Target: YgiT-type zinc finger protein from an unclassified Paenibacillus, possibly a single domain of it.

Target sequence (residues given without a prefix): MKRRKGIRKMSLSEALDIQQRGPITKFCSCTEPVVDIKPTQLILHGITVPNMPTPMCASCGEHIHNASIMIAVEDLQEEHQLQGAYRLEQLLNIEKN

Starting antibody Fv (heavy chain H:, light chain L:, each numbered sequentially): VH: EVQLVESGGGLVQPGGSLRLSCAASGFTLGLYLMHWVRQAPGKGLEWVASILSYAGSTSYADSVKGRFTISADTSKNTAYLQMNSLRAEDTAVYYCARERYFRLAYWGQGTLVTVSS VL: DIQMTQSPSSLSASVGDRVTITCRASQSIDDDLAWYQQKPGKAPKLLIYSATSLQSGVPSRFSGSRSGTDFTLTISSLQPEDFATYYCQQDDAIPLTFGQGTKVEIK

Every structure, and every gain, loss or lack of change in binding reported here, was computed rather than measured.

## Variant 1: CDR-H1 and CDR-H3

H:Phe27Lys + H:Leu31Glu + H:Glu99Asp + H:Tyr101Phe was made on the starting design, the first reference. H:Phe27 had grazed the target's His45, Glu74 and Glu78, and H:Leu31 had rested on helical Ala67, Met70 and Ile71. H:Glu99 had formed a salt bridge with Arg3, while H:Tyr101 had lain against Lys9 and Asp75, hydrogen-bonding to the latter.

The variant was classified as strongly affinity-reducing in the prediction. No reliable pose emerged. Placing a charge on a hydrophobic patch and removing the tyrosine hydroxyl were plausible costs, but the swaps could not be separated.

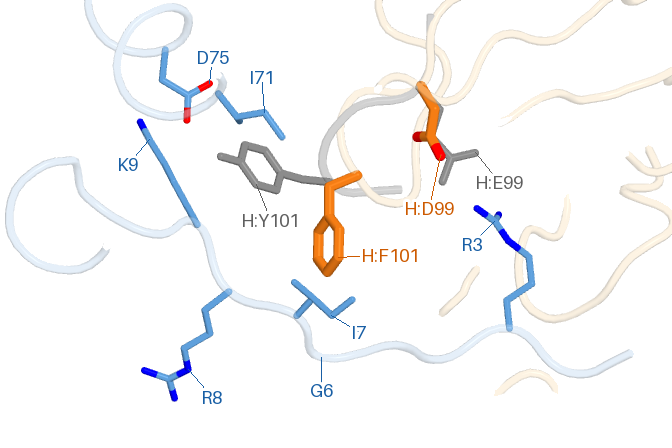
H:Tyr101Phe and H:Glu99Asp laid onto the reference pose near Arg3, Lys9 and Asp75, with old side chains gray, new ones orange and target residues blue. The close-ups each come from a single predicted structure, whose polar contacts are dashed; the description keeps to bonds found in a majority of the models.

## Variant 2: Around the target's N-terminus

In H:Tyr54Asn + H:Glu99Asp + H:Phe102Trp + L:Asp32Tyr, H:Tyr54 had touched Ala67. The rest had held the basic N-terminal tail: H:Glu99 paired with Arg3, H:Phe102 lay along Arg3, Arg4 and Lys5, and L:Asp32 paired with Lys5.

When introduced, these swaps were predicted to impair binding severely. The complex could not be placed with confidence. Removing one acid and shortening another may have loosened the hold on the tail.

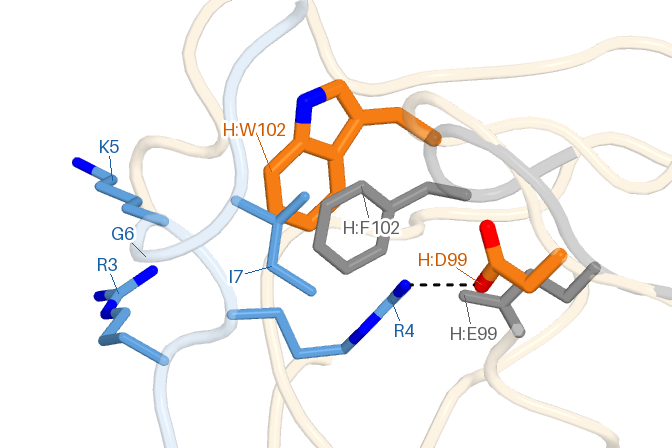
H:Phe102Trp and H:Glu99Asp beside target residues Arg3 through Ile7.

## Variant 3: Heavy loops and CDR-L3

H:Leu33Asn + H:Tyr54Leu + H:Tyr101Ile + L:Ile94Leu replaced a faint contact with Arg3, the packing on Ala67, and the contacts with Lys9 and Asp75, respectively. L:Ile94 had leaned on Arg3 and shared a backbone hydrogen bond with Met1.

The computed result was a much worse binder, with no dependable pose. Isoleucine cannot reproduce the hydrogen bond from H:Tyr101 to Asp75, which was one possible cause among several.

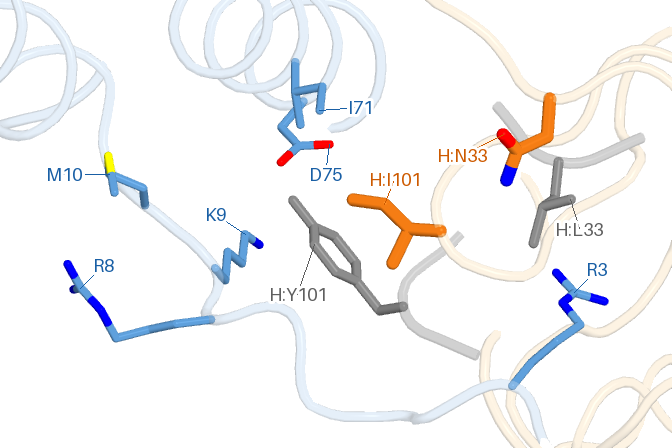
H:Tyr101Ile and H:Leu33Asn with target Arg3, Lys9, Ile71 and Asp75.

## Variant 4: H:Glu99

H:Glu99Asp was tested alone, shortening the CDR-H3 acid that had paired with Arg3.

For this swap, predicted binding was lower, and the pose was uncertain. Aspartate keeps the charge but is a methylene shorter, so reach probably mattered. The drop was smaller than in variants 1 and 2, suggesting that their other swaps added to the damage.

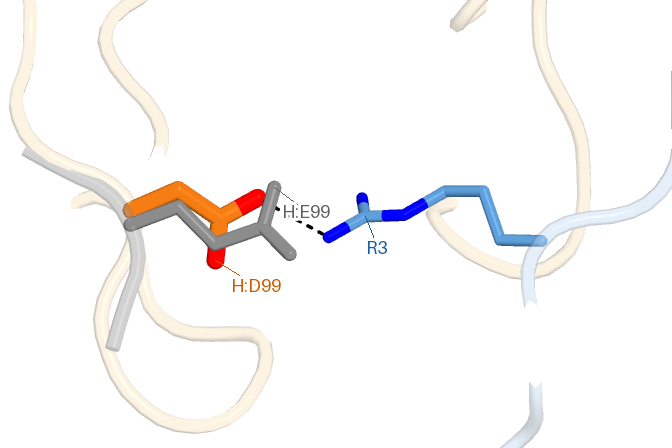
H:Glu99Asp next to target Arg3.

## Variant 5: H:Tyr32

H:Tyr32Asp replaced a CDR-H1 ring that had covered Ile71 and hydrogen-bonded to Glu74.

The prediction classed it as affinity-reducing. No trustworthy pose was found, but repulsion seemed likely: the swap put a carboxylate by a helix face bearing Glu74, Asp75 and Glu78, and gave up the packing on Ile71.

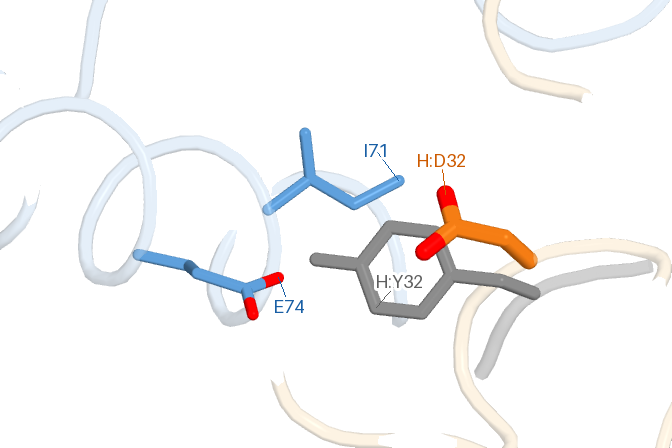
H:Tyr32Asp with target Ile71 and Glu74.

## Variant 6: H:Phe102

H:Phe102Glu changed the CDR-H3 residue that had lain along Arg3, Arg4 and Lys5.

Introducing it was predicted to improve binding greatly, and this variant became the reference. H:Glu102 sat against Gly6 and hydrogen-bonded to its backbone. The tail slid by about one residue: H:Glu99 exchanged Arg3 for Arg4, and L:Ile2 and L:Gln27 picked up Met1. The salt bridge from L:Asp30 to Lys2 was lost, as was the hydrogen bond from H:Asn77 to His45.

The new glutamate formed no salt bridge itself. The benefit probably came from its backbone contact, the reseated tail and a better overall charge match to this basic segment.

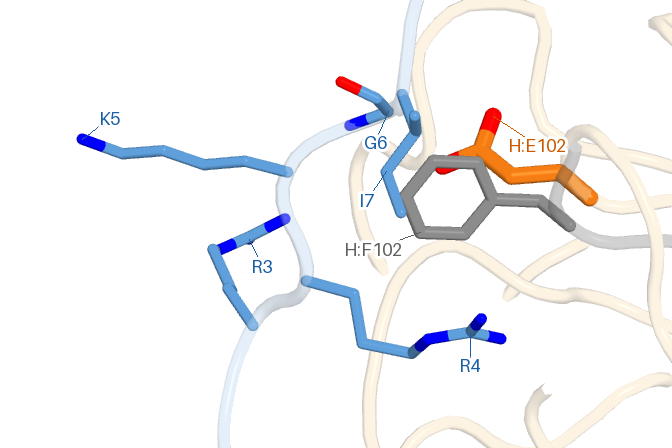
H:Phe102Glu alongside target residues Arg3 through Ile7.

## Variant 7: CDR-H2, CDR-H3 and CDR-L3

H:Ser57Glu + H:Glu102Phe + L:Asp91Asn + L:Ala93Ile included a return to phenylalanine at the position holding Gly6. H:Ser57 had made no lasting contact, the backbone of L:Asp91 had hydrogen-bonded to Arg4, and L:Ala93 had touched Met1.

The models gave a worse binder. H:Glu57 stayed clear of the target, L:Ile93 still met Met1, and L:Asn91 kept the backbone bond while adding another hydrogen bond to Arg4. H:Phe102 lay on Arg4 and Gly6 without the bond to the Gly6 backbone. Given variant 6, that reversal was the likeliest cause.

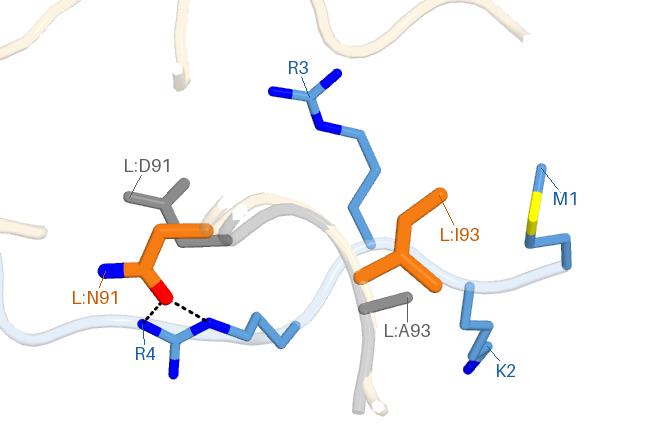
L:Ala93Ile and L:Asp91Asn with target Met1 through Arg4.

## Variant 8: Ala67 and tail contacts

H:Tyr54Glu + H:Glu102Phe + L:Asp91Asn + L:Ile94Leu altered the residues touching Ala67, Gly6 and Arg4. In this reference, L:Ile94 had packed against Arg4 and bonded backbone to backbone with Lys2.

Expected binding was far lower, and no convincing pose formed. Losing H:Glu102 probably contributed again. The steeper fall than in variant 7 could not be assigned to any one swap.

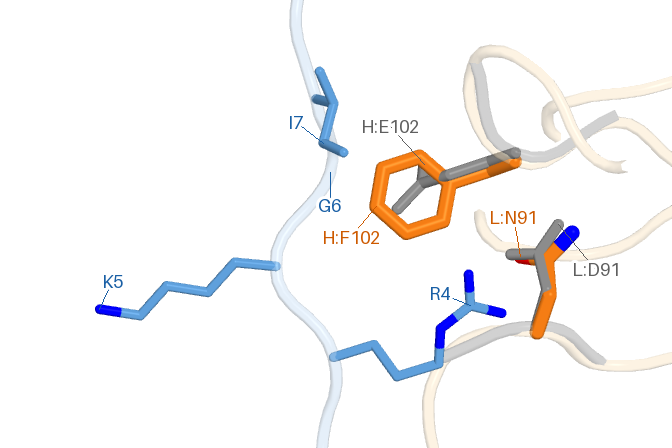
H:Glu102Phe and L:Asp91Asn laid onto the reference pose beside target Arg4 through Ile7.

## Variant 9: CDR-H1 and CDR-L3

H:Tyr32Arg + H:Leu33Val + L:Ala93Tyr + L:Ile94Tyr addressed both helix and tail. H:Tyr32 had contacted Ile71 and Glu74, H:Leu33 had brushed Arg4, L:Ala93 had touched Met1, and L:Ile94 had held Lys2 and Arg4.

The set was computed to be affinity-enhancing and was carried forward as the reference. H:Arg32 formed salt bridges with Glu74 and Asp75, while H:Val33 only skimmed Ile7. L:Tyr93 spread across Met1, Lys2 and Arg3, and L:Tyr94 kept its predecessor's contacts and added a hydrogen bond to Arg4. Elsewhere, the H:Phe27 backbone bonded to His45, and H:Tyr106 to Glu78.

Arginine succeeding in this set, where aspartate alone had lost ground, fitted a preference for positive charge opposite the acidic helix. The tyrosines also offered broad surfaces for the tail's long side chains, so the credit remained shared.

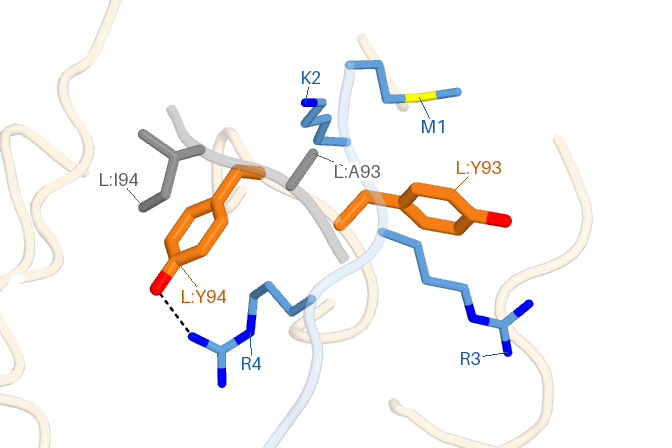
L:Ala93Tyr and L:Ile94Tyr with target Met1 through Arg4.

## Variant 10: CDR-H2 and CDR-L3

In H:Ser53Gln + H:Tyr54Val + L:Asp91Asn + L:Asp92Glu, H:Ser53 had lacked a stable contact and H:Tyr54 had touched Ala67. L:Asp91 and L:Asp92 had both bonded to Arg4 through their backbones, and L:Asp92 had also paired with Arg3.

Together these swaps improved predicted binding, and all were kept in the new reference. Neither H:Gln53 nor H:Val54 engaged the target steadily, so the Ala67 contact appeared dispensable. L:Asn91 and L:Glu92 preserved the backbone bonds, and the glutamate packed against Arg3 as well as pairing with it. Its extra length may have helped, though the contacts explained the gain only partly. L:Asp91Asn, present in two earlier losses, was evidently tolerated here.

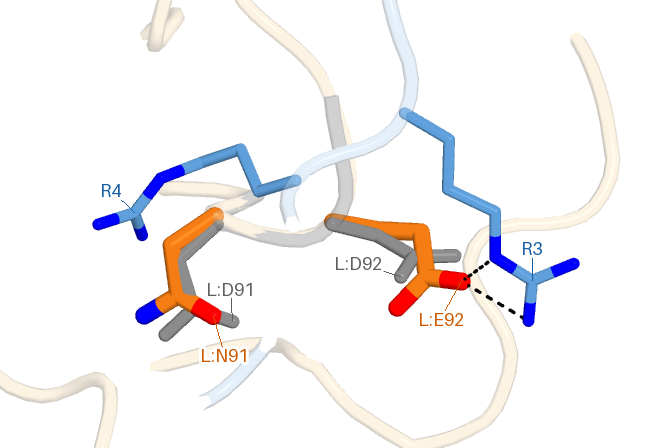
L:Asp92Glu and L:Asp91Asn next to target Arg3 and Arg4.

## Variant 11: H:Gly56

H:Gly56Ser added a small side chain at a CDR-H2 position with no persistent target contact.

The estimate was essentially no change in binding, and the reference kept its glycine. The serine also stayed away from the target, which probably explained the indifference.

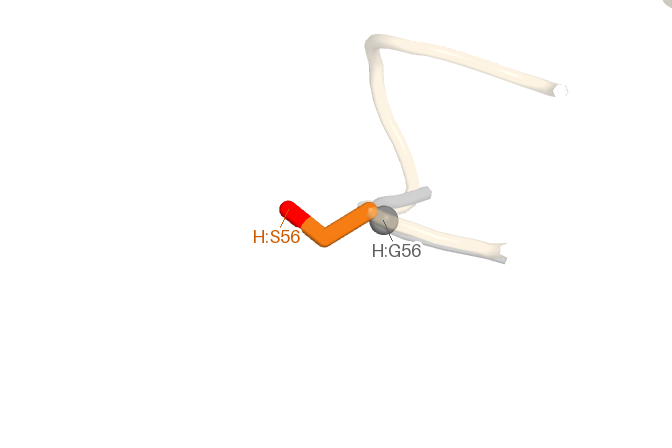
H:Gly56Ser, with no target residue near enough to be drawn.

## Variant 12: CDR-H3 arginines and other sites

H:Phe27Tyr + H:Arg98Leu + H:Arg100Glu + L:Tyr93Met changed the residues holding His45, the acidic helix and Met1 through Arg3. H:Arg98 had paired with Glu78, and H:Arg100 with Asp75, Glu78 and Glu79, despite lying near the like-charged Lys9.

For this combination, modelled binding was much lower, with no credible pose. Removing one arginine and reversing the other's charge probably turned attraction to the helix into repulsion, although neither swap was tested alone.

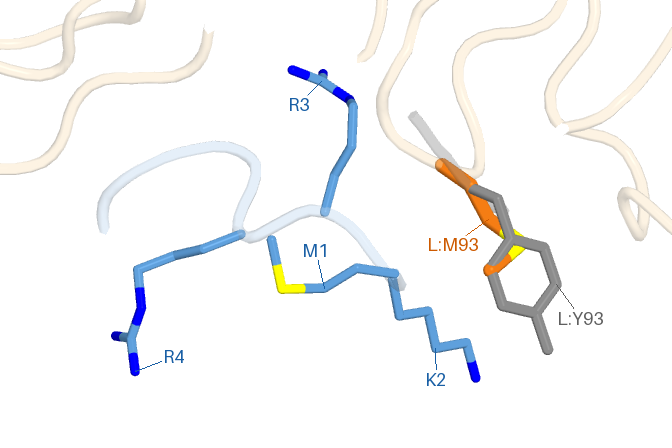
L:Tyr93Met with target Met1 through Arg4.

## Variant 13: CDR-H1 and L:Tyr93

H:Phe27Asn + H:Thr28Arg + H:Val33Tyr + L:Tyr93Asp centered on CDR-H1. H:Phe27 had bonded to His45 through its backbone, and H:Thr28 to Glu74 through both backbone and side chain. H:Val33 had grazed Arg4 and Ile7, and L:Tyr93 had covered Met1 through Arg3.

The calculation classed the variant as sharply affinity-reducing and left its pose unresolved. The new charges nominally complemented their surroundings, but may not have compensated for lost hydrogen bonding and aromatic packing, or for crowding at H:Tyr33.

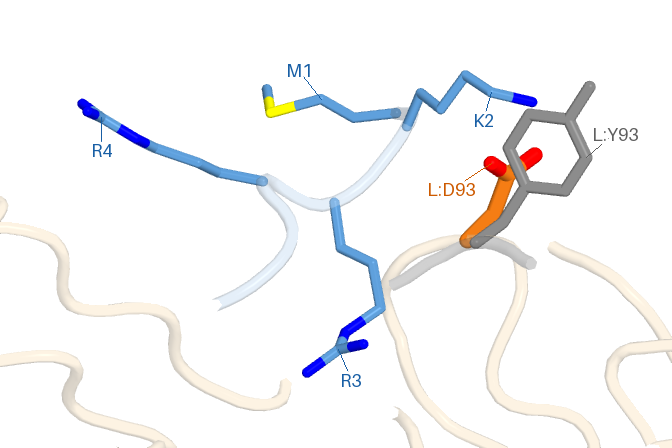
L:Tyr93Asp with target Met1 through Arg4.

## Variant 14: H:Phe27

H:Phe27Leu changed only the CDR-H1 residue whose backbone had bonded to His45.

On its own, it was predicted to impair binding. H:Leu27 settled against Glu74, Gln77 and Glu78, the H:Gly26 backbone reached Gln77, and H:Thr28 turned toward Leu44 and His45. Meanwhile, H:Thr28 lost its side-chain bond to Glu74, H:Leu31 left Ile71, and H:Val2 left Glu78. The phenyl ring probably supported the loop's shape, and the new contacts apparently did not repay those displaced.

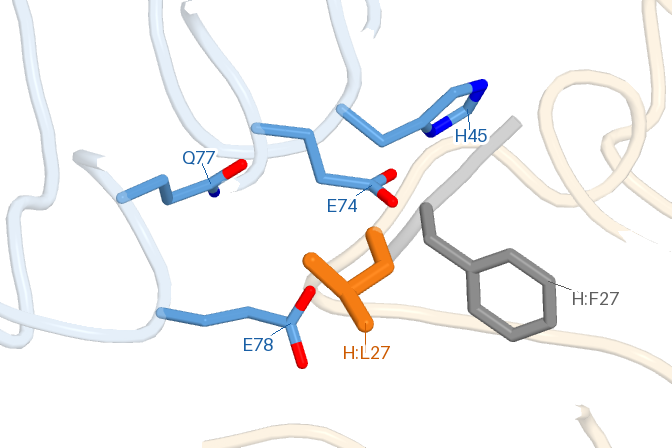
H:Phe27Leu with target His45, Glu74, Gln77 and Glu78.

## Variant 15: H:Tyr101

H:Tyr101Arg replaced the CDR-H3 ring that had rested on Ile7, Lys9 and Asp75 and hydrogen-bonded to Asp75.

The predicted outcome was a far worse binder. The arginine made no sustained contact, even with Asp75. This site lay between basic tail and acidic helix, and probably suited a neutral ring with a hydroxyl better than a cation near Lys9. The phenylalanine and isoleucine of variants 1 and 3 had also lacked that hydroxyl.

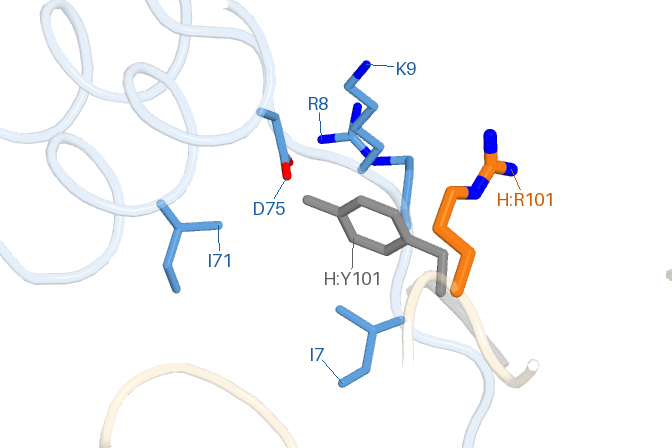
H:Tyr101Arg with target Ile7, Arg8, Lys9, Ile71 and Asp75.

## What the predictions favored

Variant 10 was the best design overall, with a confidently modelled interface and far better predicted binding than the start. It carried H:Tyr32Arg + H:Leu33Val + H:Ser53Gln + H:Tyr54Val + H:Phe102Glu + L:Asp91Asn + L:Asp92Glu + L:Ala93Tyr + L:Ile94Tyr.

Its sequence: VH: EVQLVESGGGLVQPGGSLRLSCAASGFTLGLRVMHWVRQAPGKGLEWVASILQVAGSTSYADSVKGRFTISADTSKNTAYLQMNSLRAEDTAVYYCARERYERLAYWGQGTLVTVSS VL: DIQMTQSPSSLSASVGDRVTITCRASQSIDDDLAWYQQKPGKAPKLLIYSATSLQSGVPSRFSGSRSGTDFTLTISSLQPEDFATYYCQQNEYYPLTFGQGTKVEIK

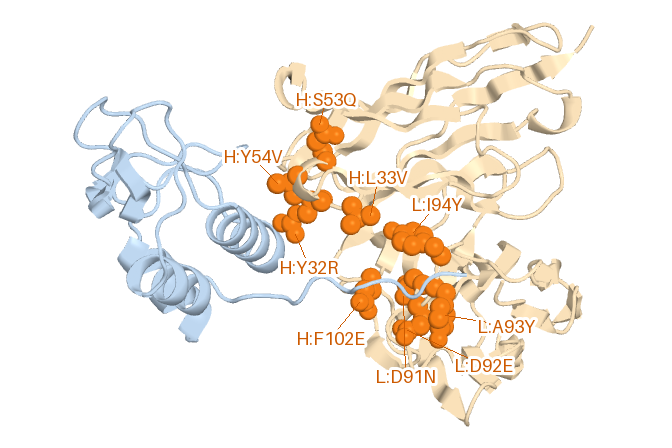
The whole final complex, with the target pale blue, the binder pale orange and side chains that differ from the start as orange spheres.

The predictions favored a binder matched to two oppositely charged surfaces. On the helix, Glu74, Asp75, Glu78 and Glu79 were met by H:Arg32, H:Arg98 and H:Arg100, with hydrogen bonds from H:Thr28 and H:Tyr106. H:Leu31 covered Met70 and Ile71, and H:Phe27 appeared to keep that loop in place.

On the basic tail, the models favored long acids and aromatic packing: H:Glu99 on Arg4, L:Glu92 on Arg3, and L:Tyr93 and L:Tyr94 along Met1 through Arg4, backed by main-chain bonds from CDR-L3. H:Phe102Glu gave the largest gain and the only one traced to a single swap, though its Gly6 contact was not evident in the final model. H:Tyr101 linked tail and helix, while CDR-H2 made no steady contact in the end.

The predictions argued against acids facing the acidic helix, shortening H:Glu99, restoring H:Phe102, and giving up the rings of H:Phe27 or H:Tyr101.